# Mutating a nanobody against ribonuclease P protein component 4

Target, ribonuclease P protein component 4 from candidate division MSBL1: MGKMAGRSDLKKIALERVERLLDFASSVFKRRPDLAHRYAELAWKIKTRYNLRLPRRFKRKFCRKCQSFWAPGETCRVRLRPSSPPHLAITCLKCGYVQRIPYKE

Starting nanobody, numbered sequentially rather than by an antibody scheme: QVQLVESGGGLVQAGGSLRLSCAASGSTFNFDFMGWYRQAPGKQRELVAAILDGDLIGYADSVKGRFTLSRDNAKNTVYLQMNSLKPEDTAVYYCNVYTGRDYWGQGTQVTVSS

Computed backbone of the complex, before any changes:
């Protein structure tokens, strides 16, 4: 905050913060699910504020509709779908939103 | 180059359990995708359980709640625990790994008798 930084530097810093928050959320979910959800909501706010493009592994850590943290079997359900094309379907158990991910390519 | 060896298949009565193993050898255990497929006589091969990006696990509807996929990174091995087996689970089960190209095991026969 005390140093002048260019726009691309600010986006890099913001992306690193989002990634750390989502990794922290994953690490604390079993003990503190409330904290994991708060980290996911904050990560969403930062991602939105700086218009960040997240790597795929981080896009699937939370619901983009309701911003809850996704822990498979707990806050989301993951199923294989054999058609159009074959994909993983992640259903948010809080709001019902479904995200689809091709599992090859 | 990766080589895959499946084991754990066999004959079991309906309601029984089997645990399949897929041991990977070669220069890498980092994979984009690893899955268990099965193929019954006269049917198309179907994906029943998979790991994407090393940590996202999904199941086909036909096996959810009965099959559990897990991995042991120290042994470069993925397991498929199959519980409450039904005659329709009878098939050859294949392990598949994708790391920019596909690798397949030779398959292991699972036979479930009524």
């Amino acid at each position: 905050m005390g140093k002048m930084a260019g726009r691309s530097d600010l986006k890099k810093i913001a992306l690193e913060r989002v990634e750390r928050l989502l990794d922290f959320a994953s690490s604390v979910f079993k003990r503190r699910p409330d904290l994991a959800h708060r980290y996911a909501e904050l990560a969403w706010k930062i991602k939105t504020r700086y218009n960040l493009r997240l790597p795929r592994r981080f896009k699937r850590k939370f619901c983009r509709k309701c911003q809850s943290f996704w822990a498979p079997g707990e806050t989301c359900r993951v199923r294989l779908r054999p058609s159009s094309p074959p994909h993983l379907a992640i259903t948010c158990l809080k709001c019902g939103y479904v995200q689809r991910i091709p599992y090859k390519e | 180059q990766v080589q895959l060896v499946e084991s754990g298949g066999g004959l079991v009565q309906a309601g029984g359990s089997l645990r399949l193993s897929c041991a990977a050898s070669g220069s890498t255990f980092n994979f984009d995708f690893m899955g268990w497929y099965r193929q019954a006589p006269g049917k198309q091969r179907e994906l029943v359980a998979a790991i994407l990006d090393g940590d996202l696990i999904g199941y086909a509807d036909s096996v959810k709640g009965r099959f559990t996929l897990s991995r042991d990174n120290a042994k470069n091995t993925v397991y498929l625990q199959m519980n409450s087996l039904k005659p329709e689970d009878t098939a050859v089960y294949y392990c598949n790994v994708y790391t920019g190209r596909d690798y397949w095991g030779q398959g292991t026969q699972v036979t479930v008798s009524s």

Every structure and outcome here comes from prediction, not from measurement.

## 1. Y98E+D102W

Predicted binding is reduced after Y98E+D102W. In the starting binder, both CDR3 residues engage target K104, Y98 by lying against it and D102 through a salt bridge. The mutant cannot be placed reliably on the target. Losing the aromatic surface, the charge pair or both may be responsible.

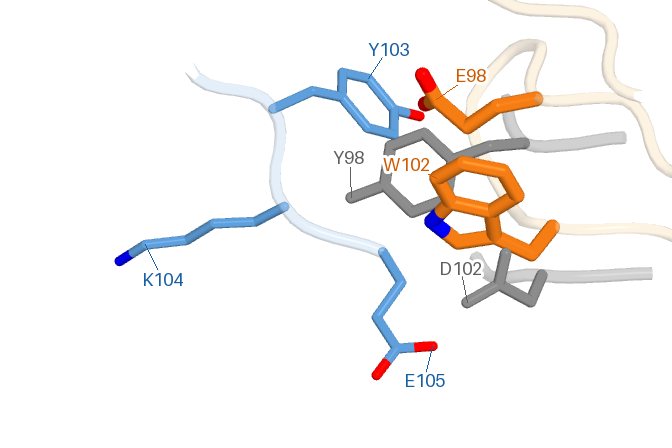
Y98E+D102W beside target Y103, K104 and E105, with old side chains in gray, new ones in orange and target residues in blue. Only one of the repeated predictions is pictured each time, with dashes for its possible hydrogen bonds; some don't hold up in repeat predictions, and the text doesn't count them.

## 2. F33Y+L56I

The F33Y+L56I mutant is expected to bind less well than the starting design. Binder F33 originally rests against target Y103 and K104, and binder L56 against target R60, V78, L88 and I90. No dependable complex emerges, so the added hydroxyl and the shifted branch point are both possible causes.

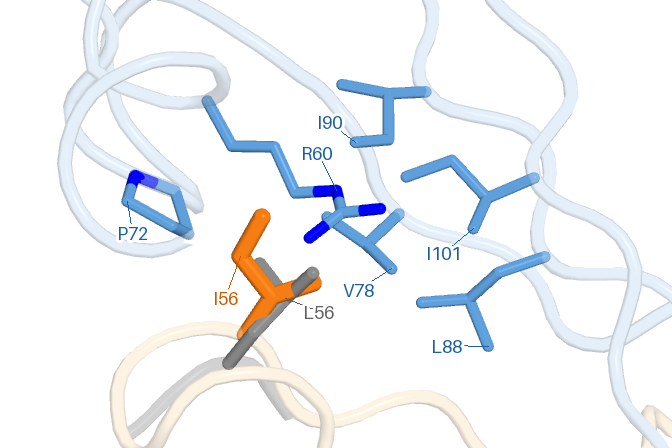
L56I among target R60, P72, V78, L88, I90 and I101.

## 3. G58A

Introduced into the starting design, G58A boosts predicted binding and is carried forward. The CDR2 glycine only grazes target V78, L80 and L88, whereas alanine sits against L80. Its methyl group probably fills a small hydrophobic gap. Binder D32 also gains a backbone hydrogen bond to target R56, and binder L56 reaches target P72, while binder L52 leaves target I101.

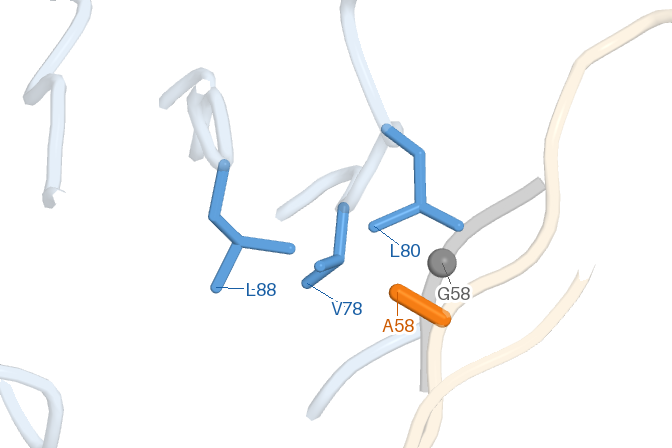
G58A beside target V78, L80 and L88.

## 4. L52I+Y59I

The binder carrying L52I+Y59I outperforms the best design so far in modelled binding, and both mutations are kept. In CDR2, L52 touches target R56 and Y103; its replacement contacts target L88 and makes a backbone hydrogen bond to target R60. Binder position 59 loses its backbone hydrogen bond with target L80, and binder A50 also loses touch with that leucine. The gains at 52 may outweigh these losses, though this mutant cannot separate the two mutations.

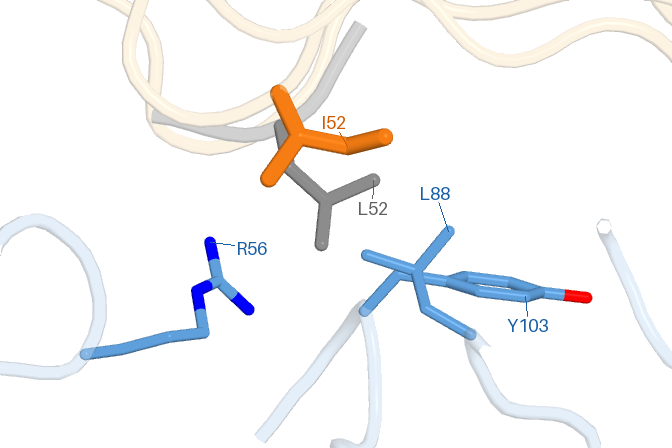
L52I beside target R56, L88 and Y103.

## 5. N30S+F33N

The computed effect of N30S+F33N on binding is favorable, and both CDR1 mutations are carried forward. Position 30 has no lasting target contact before or after. At 33, a ring against target Y103 and K104 gives way to a small amide that hydrogen-bonds to target R56.

Binder M34 gains a backbone hydrogen bond to target Y103, while target P82 gains contact with binder E46 and a backbone hydrogen bond with binder L47. Hydrogen bonds from binder D32 and N96 to the target disappear, as does a like-charge approach between binder K64 and target R79. The contacts suggest F33N matters more, but it is not tested alone.

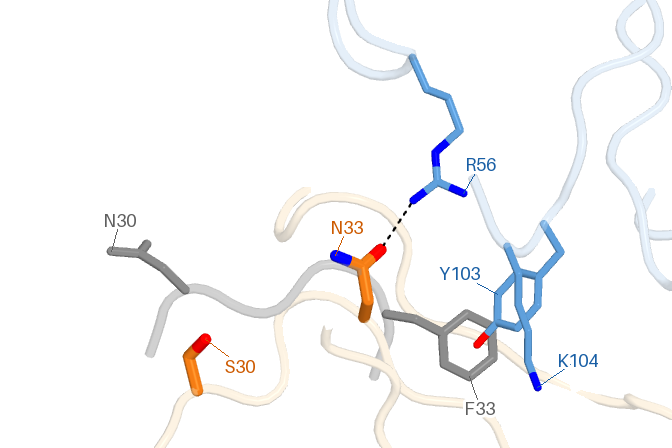
N30S+F33N with target R56, Y103 and K104.

## 6. N33Y+A58G

Calculations indicate that N33Y+A58G strongly disfavors complex formation. The mutations remove the amide that bonds to target R56 and the methyl that meets target L80, and no credible binding mode is found. Glycine has already fared worse than alanine at 58, so that reversal probably contributes.

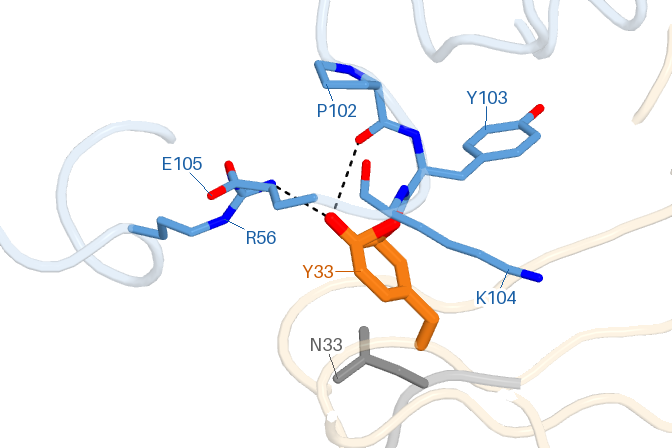
N33Y near target R56, P102, Y103, K104 and E105.

## 7. G35R+Y98R

After G35R+Y98R, predicted binding is greatly reduced. In the best design so far, G35 in CDR1 makes a backbone hydrogen bond to target Y103, and binder Y98 lies along target K104. The mutant's placement is uncertain. Arginine may crowd position 35, and added positive charge may repel the target lysine.

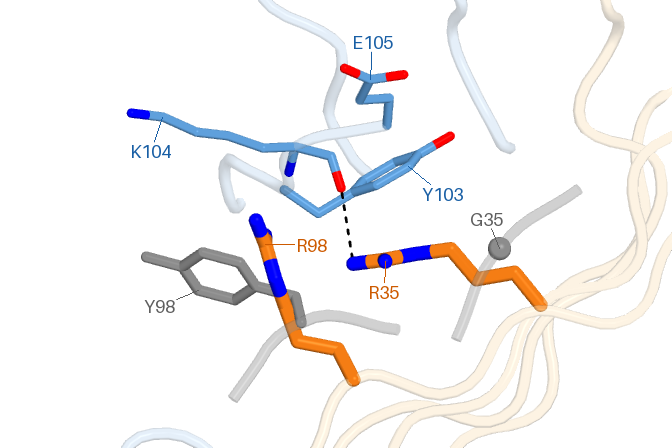
G35R+Y98R near target Y103, K104 and E105.

## 8. T99R

T99R is expected to leave the binder less able to bind. Neither threonine nor arginine at this CDR3 position touches the target consistently. Binder E46 and L47 lose their packing against target P82, but the contacts do not explain how the mutation causes this.

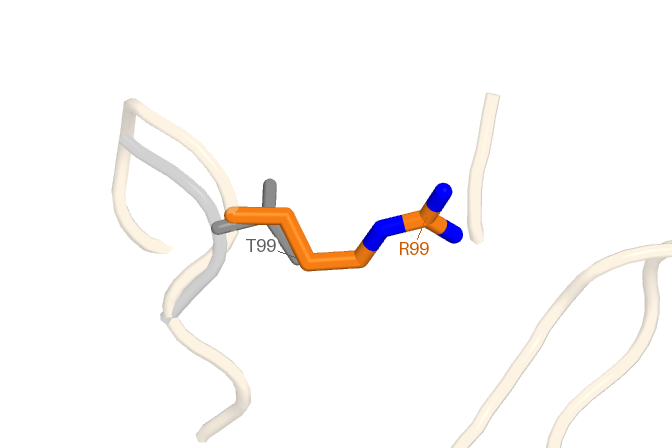
T99R, with no target residue near enough to be drawn.

## 9. D55Q+A58W

Swapped into the best design so far, D55Q+A58W severely impairs modelled binding. Binder D55 forms salt bridges with target R60 and K61, and binder A58 fits against target L80. The mutant has no well-defined position on the target. Neutral glutamine cannot keep the salt bridges, and tryptophan is probably too large for the gap; either could account for the drop.

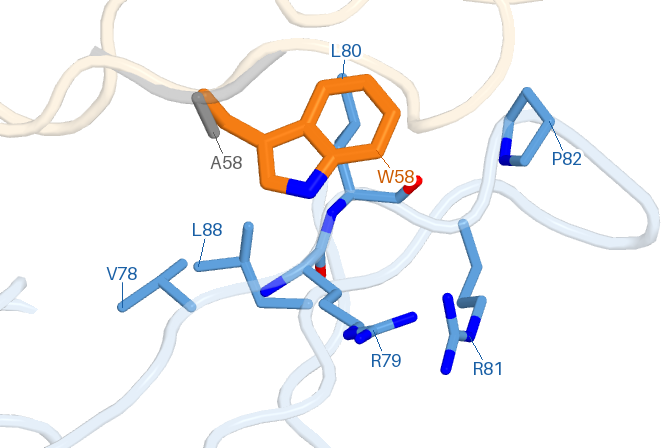
A58W laid onto the earlier design's pose, with target V78, R79, L80, R81, P82 and L88.

## 10. D53Q+D102E

With D53Q+D102E, the binder falls far short of the best design so far in predicted binding. Although near target E105, D53 in CDR2 pairs with target R56 and R60 and hydrogen-bonds to the backbone of target R57. Binder D102 pairs with target K104. No reliable complex is obtained for the mutant. Lost charge at 53 is a plausible cause, but the longer acid at 102 may also matter.

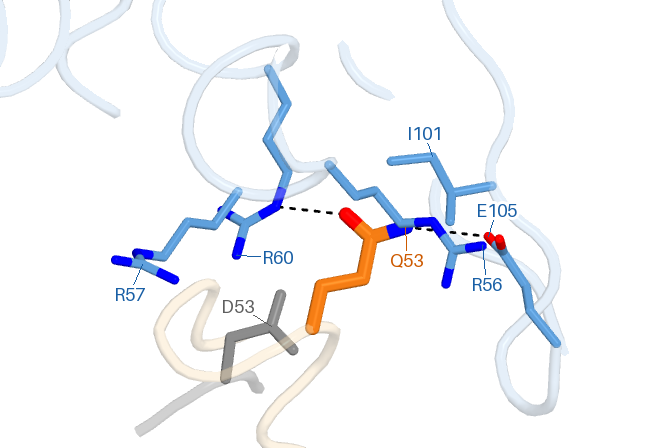
D53Q among target R56, R57, R60, I101 and E105.

## 11. I59Y

I59Y has a favorable predicted effect on binding and is kept. Isoleucine only brushes target L80, and restoring the original CDR2 tyrosine recovers the backbone-to-backbone hydrogen bond with it. Tyrosine presumably helps the main chain align with this target strand. In hindsight, mutant 4 probably owes its gain to L52I.

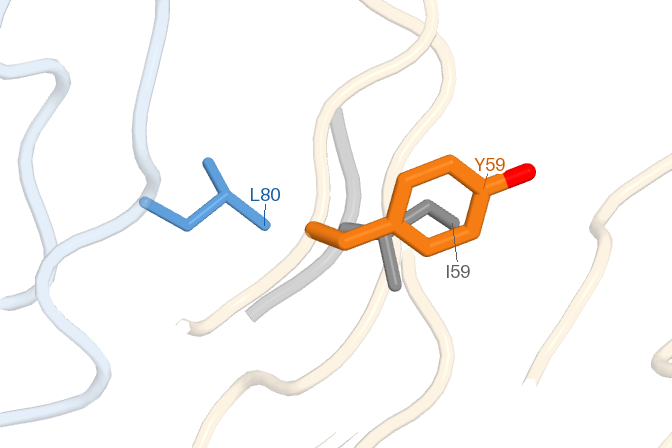
I59Y beside target L80.

## 12. N33Y+M34W

In the calculations, N33Y+M34W weighs heavily against complex formation. Locally, little is lost: binder Y33 hydrogen-bonds to target R56 and now leans on it, and binder W34 keeps the backbone hydrogen bond to target Y103. However, binder E46 parts from target P82, binder I52 from target R56, and binder D53 loses its bond to the backbone of target R57. The bulkier CDR1 may push the rest of the interface out of line.

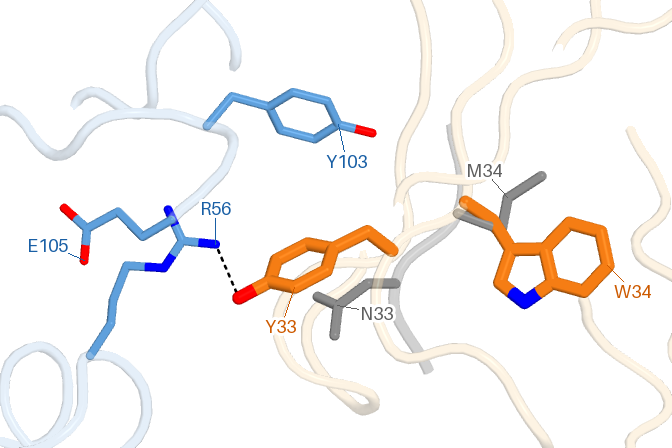
N33Y+M34W with target R56, Y103 and E105.

## 13. G35L

Modelled binding drops sharply after G35L. Leucine presses against target Y103, which glycine scarcely reaches in the best design so far. Binder Y37 gains a hydrogen bond to that tyrosine, and binder A50 meets target L80. In exchange, the backbone hydrogen bonds from binder M34 to target Y103 and binder L47 to target P82 are lost, along with binder E46's contact with that proline. A side chain at 35 seems to force a poorer fit despite the new contacts.

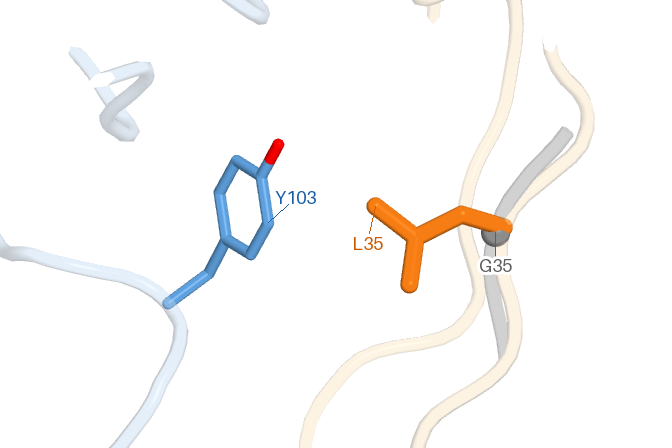
G35L beside target Y103.

## 14. A58I

The A58I mutant is predicted to be much less able to bind. Like alanine, isoleucine contacts target L80, but neighboring binder Y59 loses its backbone hydrogen bond there. Binder L56 also separates from target V78, and binder I52 from target R56. The branched side chain probably overfills the gap and holds CDR2 away from the strand.

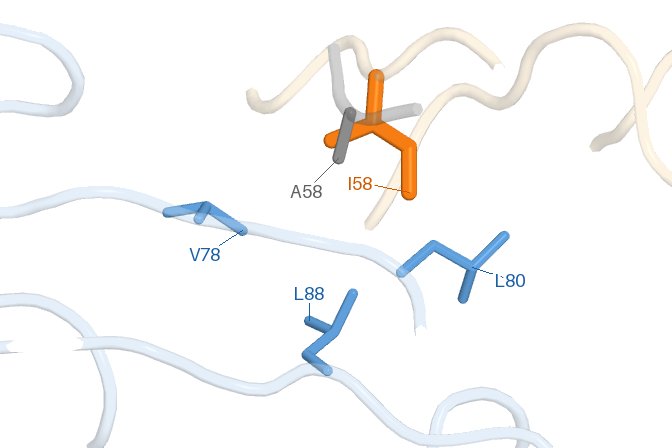
A58I beside target V78, L80 and L88.

## 15. I51F

Placed in the best design so far, I51F greatly impairs computed binding. Both side chains at this CDR2 position make only glancing contact with target Y103, and adjacent binder I52 loses contact with target R56. That hardly explains so large a drop; the ring may disturb the loop's own shape.

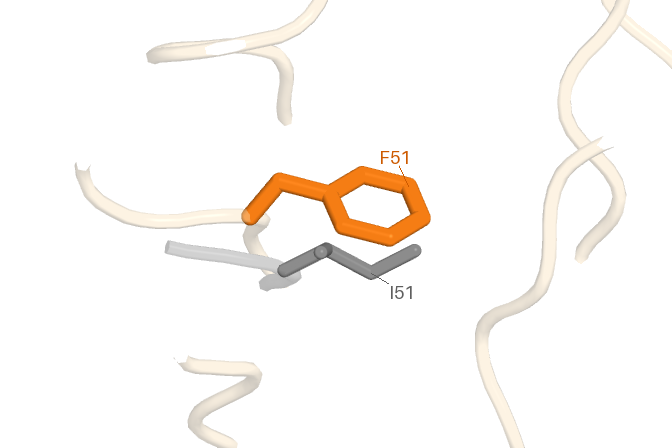
I51F, with no target residue close enough to show.

## 16. A50V+I52F

The binder carrying A50V+I52F trails the best design so far by a wide margin in predicted binding. Both CDR2 side chains reach further: V50 adds target L80 to its contact with target Y103, and F52 adds target I101. Yet position 52 now only rests against target R60 without the backbone hydrogen bond, and binder framework residues E46 and L47 lose their hold on target P82. The added bulk may lift the framework away.

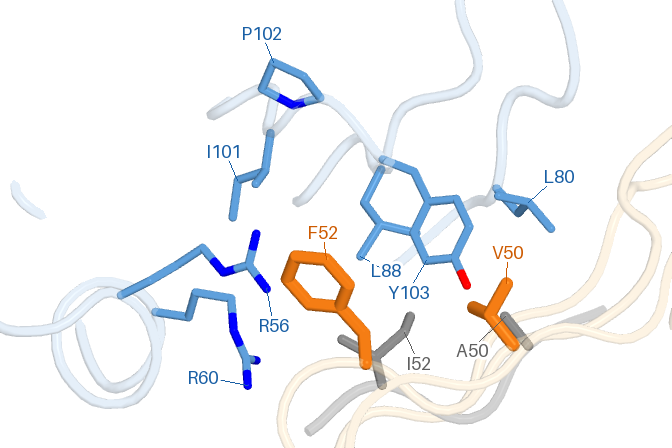
A50V+I52F among target R56, R60, L80, L88, I101, P102 and Y103.

## 17. N33K+G35E

The expected effect of N33K+G35E on binding is highly unfavorable. Beforehand, binder N33 hydrogen-bonds to target R56 and binder G35 skims target Y103; afterward, no convincing complex is modelled. Lysine may repel the arginine, and glutamate may lack room, as suspected for the other side chains tried at 35.

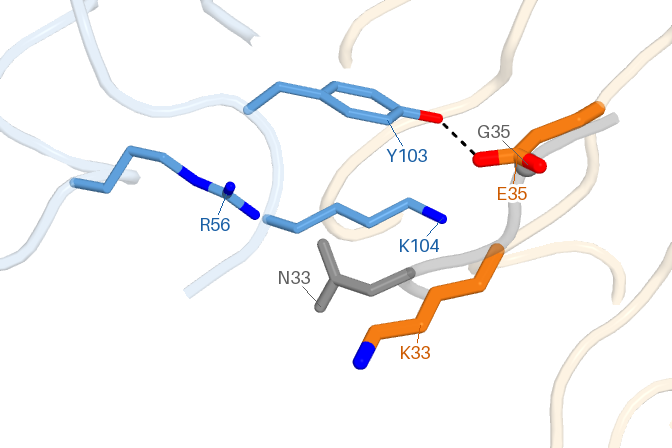
N33K+G35E near target R56, Y103 and K104.

## 18. D53K

Calculations indicate that D53K strongly disfavors the complex. The binder's aspartate forms salt bridges with target R56 and R60 and also engages target R57, whereas the lysine mutant cannot be positioned with confidence. Reversing the charge among these arginines probably turns attraction into repulsion. Together with mutant 10, this suggests that the site needs a negative charge.

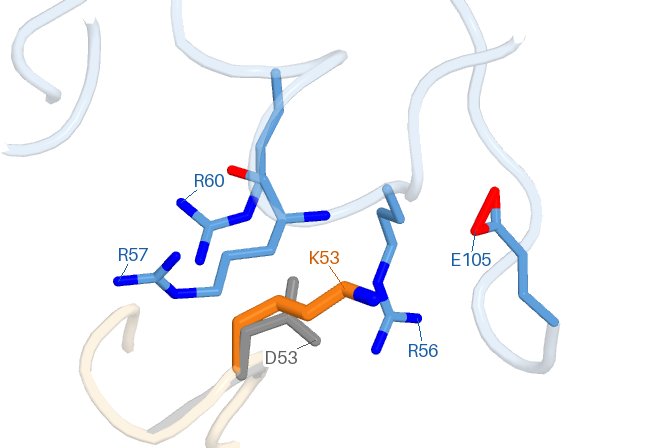
D53K laid onto the earlier design's pose, with target R56, R57, R60 and E105.

## Best design overall

The best design is mutant 11, which differs from the start by N30S+F33N+L52I+G58A. It is predicted to bind far better than the start, with a confidently modelled interface.

Its sequence: QVQLVESGGGLVQAGGSLRLSCAASGSTFSFDNMGWYRQAPGKQRELVAAIIDGDLIAYADSVKGRFTLSRDNAKNTVYLQMNSLKPEDTAVYYCNVYTGRDYWGQGTQVTVSS

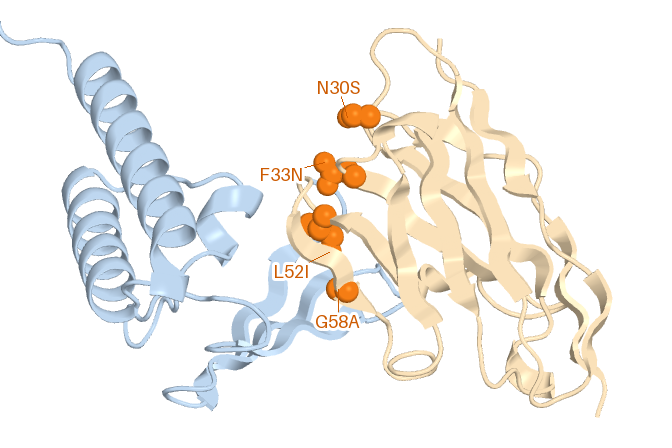
The whole final complex, with the target in pale blue, the binder in pale orange and side chains that differ from the start as orange spheres.

## What this target wants from a binder

The predictions favor acidic side chains facing the target's basic surface. Binder D53 pairs with target R56 and R60, binder D55 with target R60 and K61, binder D61 with target R79 and R81, and binder D102 with target K104, which binder Y98 also contacts. Of these positions, only 53 is tested alone.

Against target V78, L80, L88 and Y103, they favor small or medium hydrophobic side chains, supplied by binder L47, A50, I52, L56 and A58. Size matters most clearly at 58, where alanine beats both glycine and isoleucine. In CDR1, the favored design has a small polar residue at 33 for target R56, and glycine at 35. Backbone hydrogen bonds complete the fit, linking binder M34, L47 and Y59 to target Y103, P82 and L80 respectively, with tyrosine preferred to isoleucine at 59.

The predictions argue against positive charge at binder position 53, arginine at 99, and added bulk at 35, 51 or 58. Enlarging 33 with 34, or 50 with 52, also fares badly. Extra local contacts do not appear to pay when they cost the backbone hydrogen bonds or the framework's hold on target P82.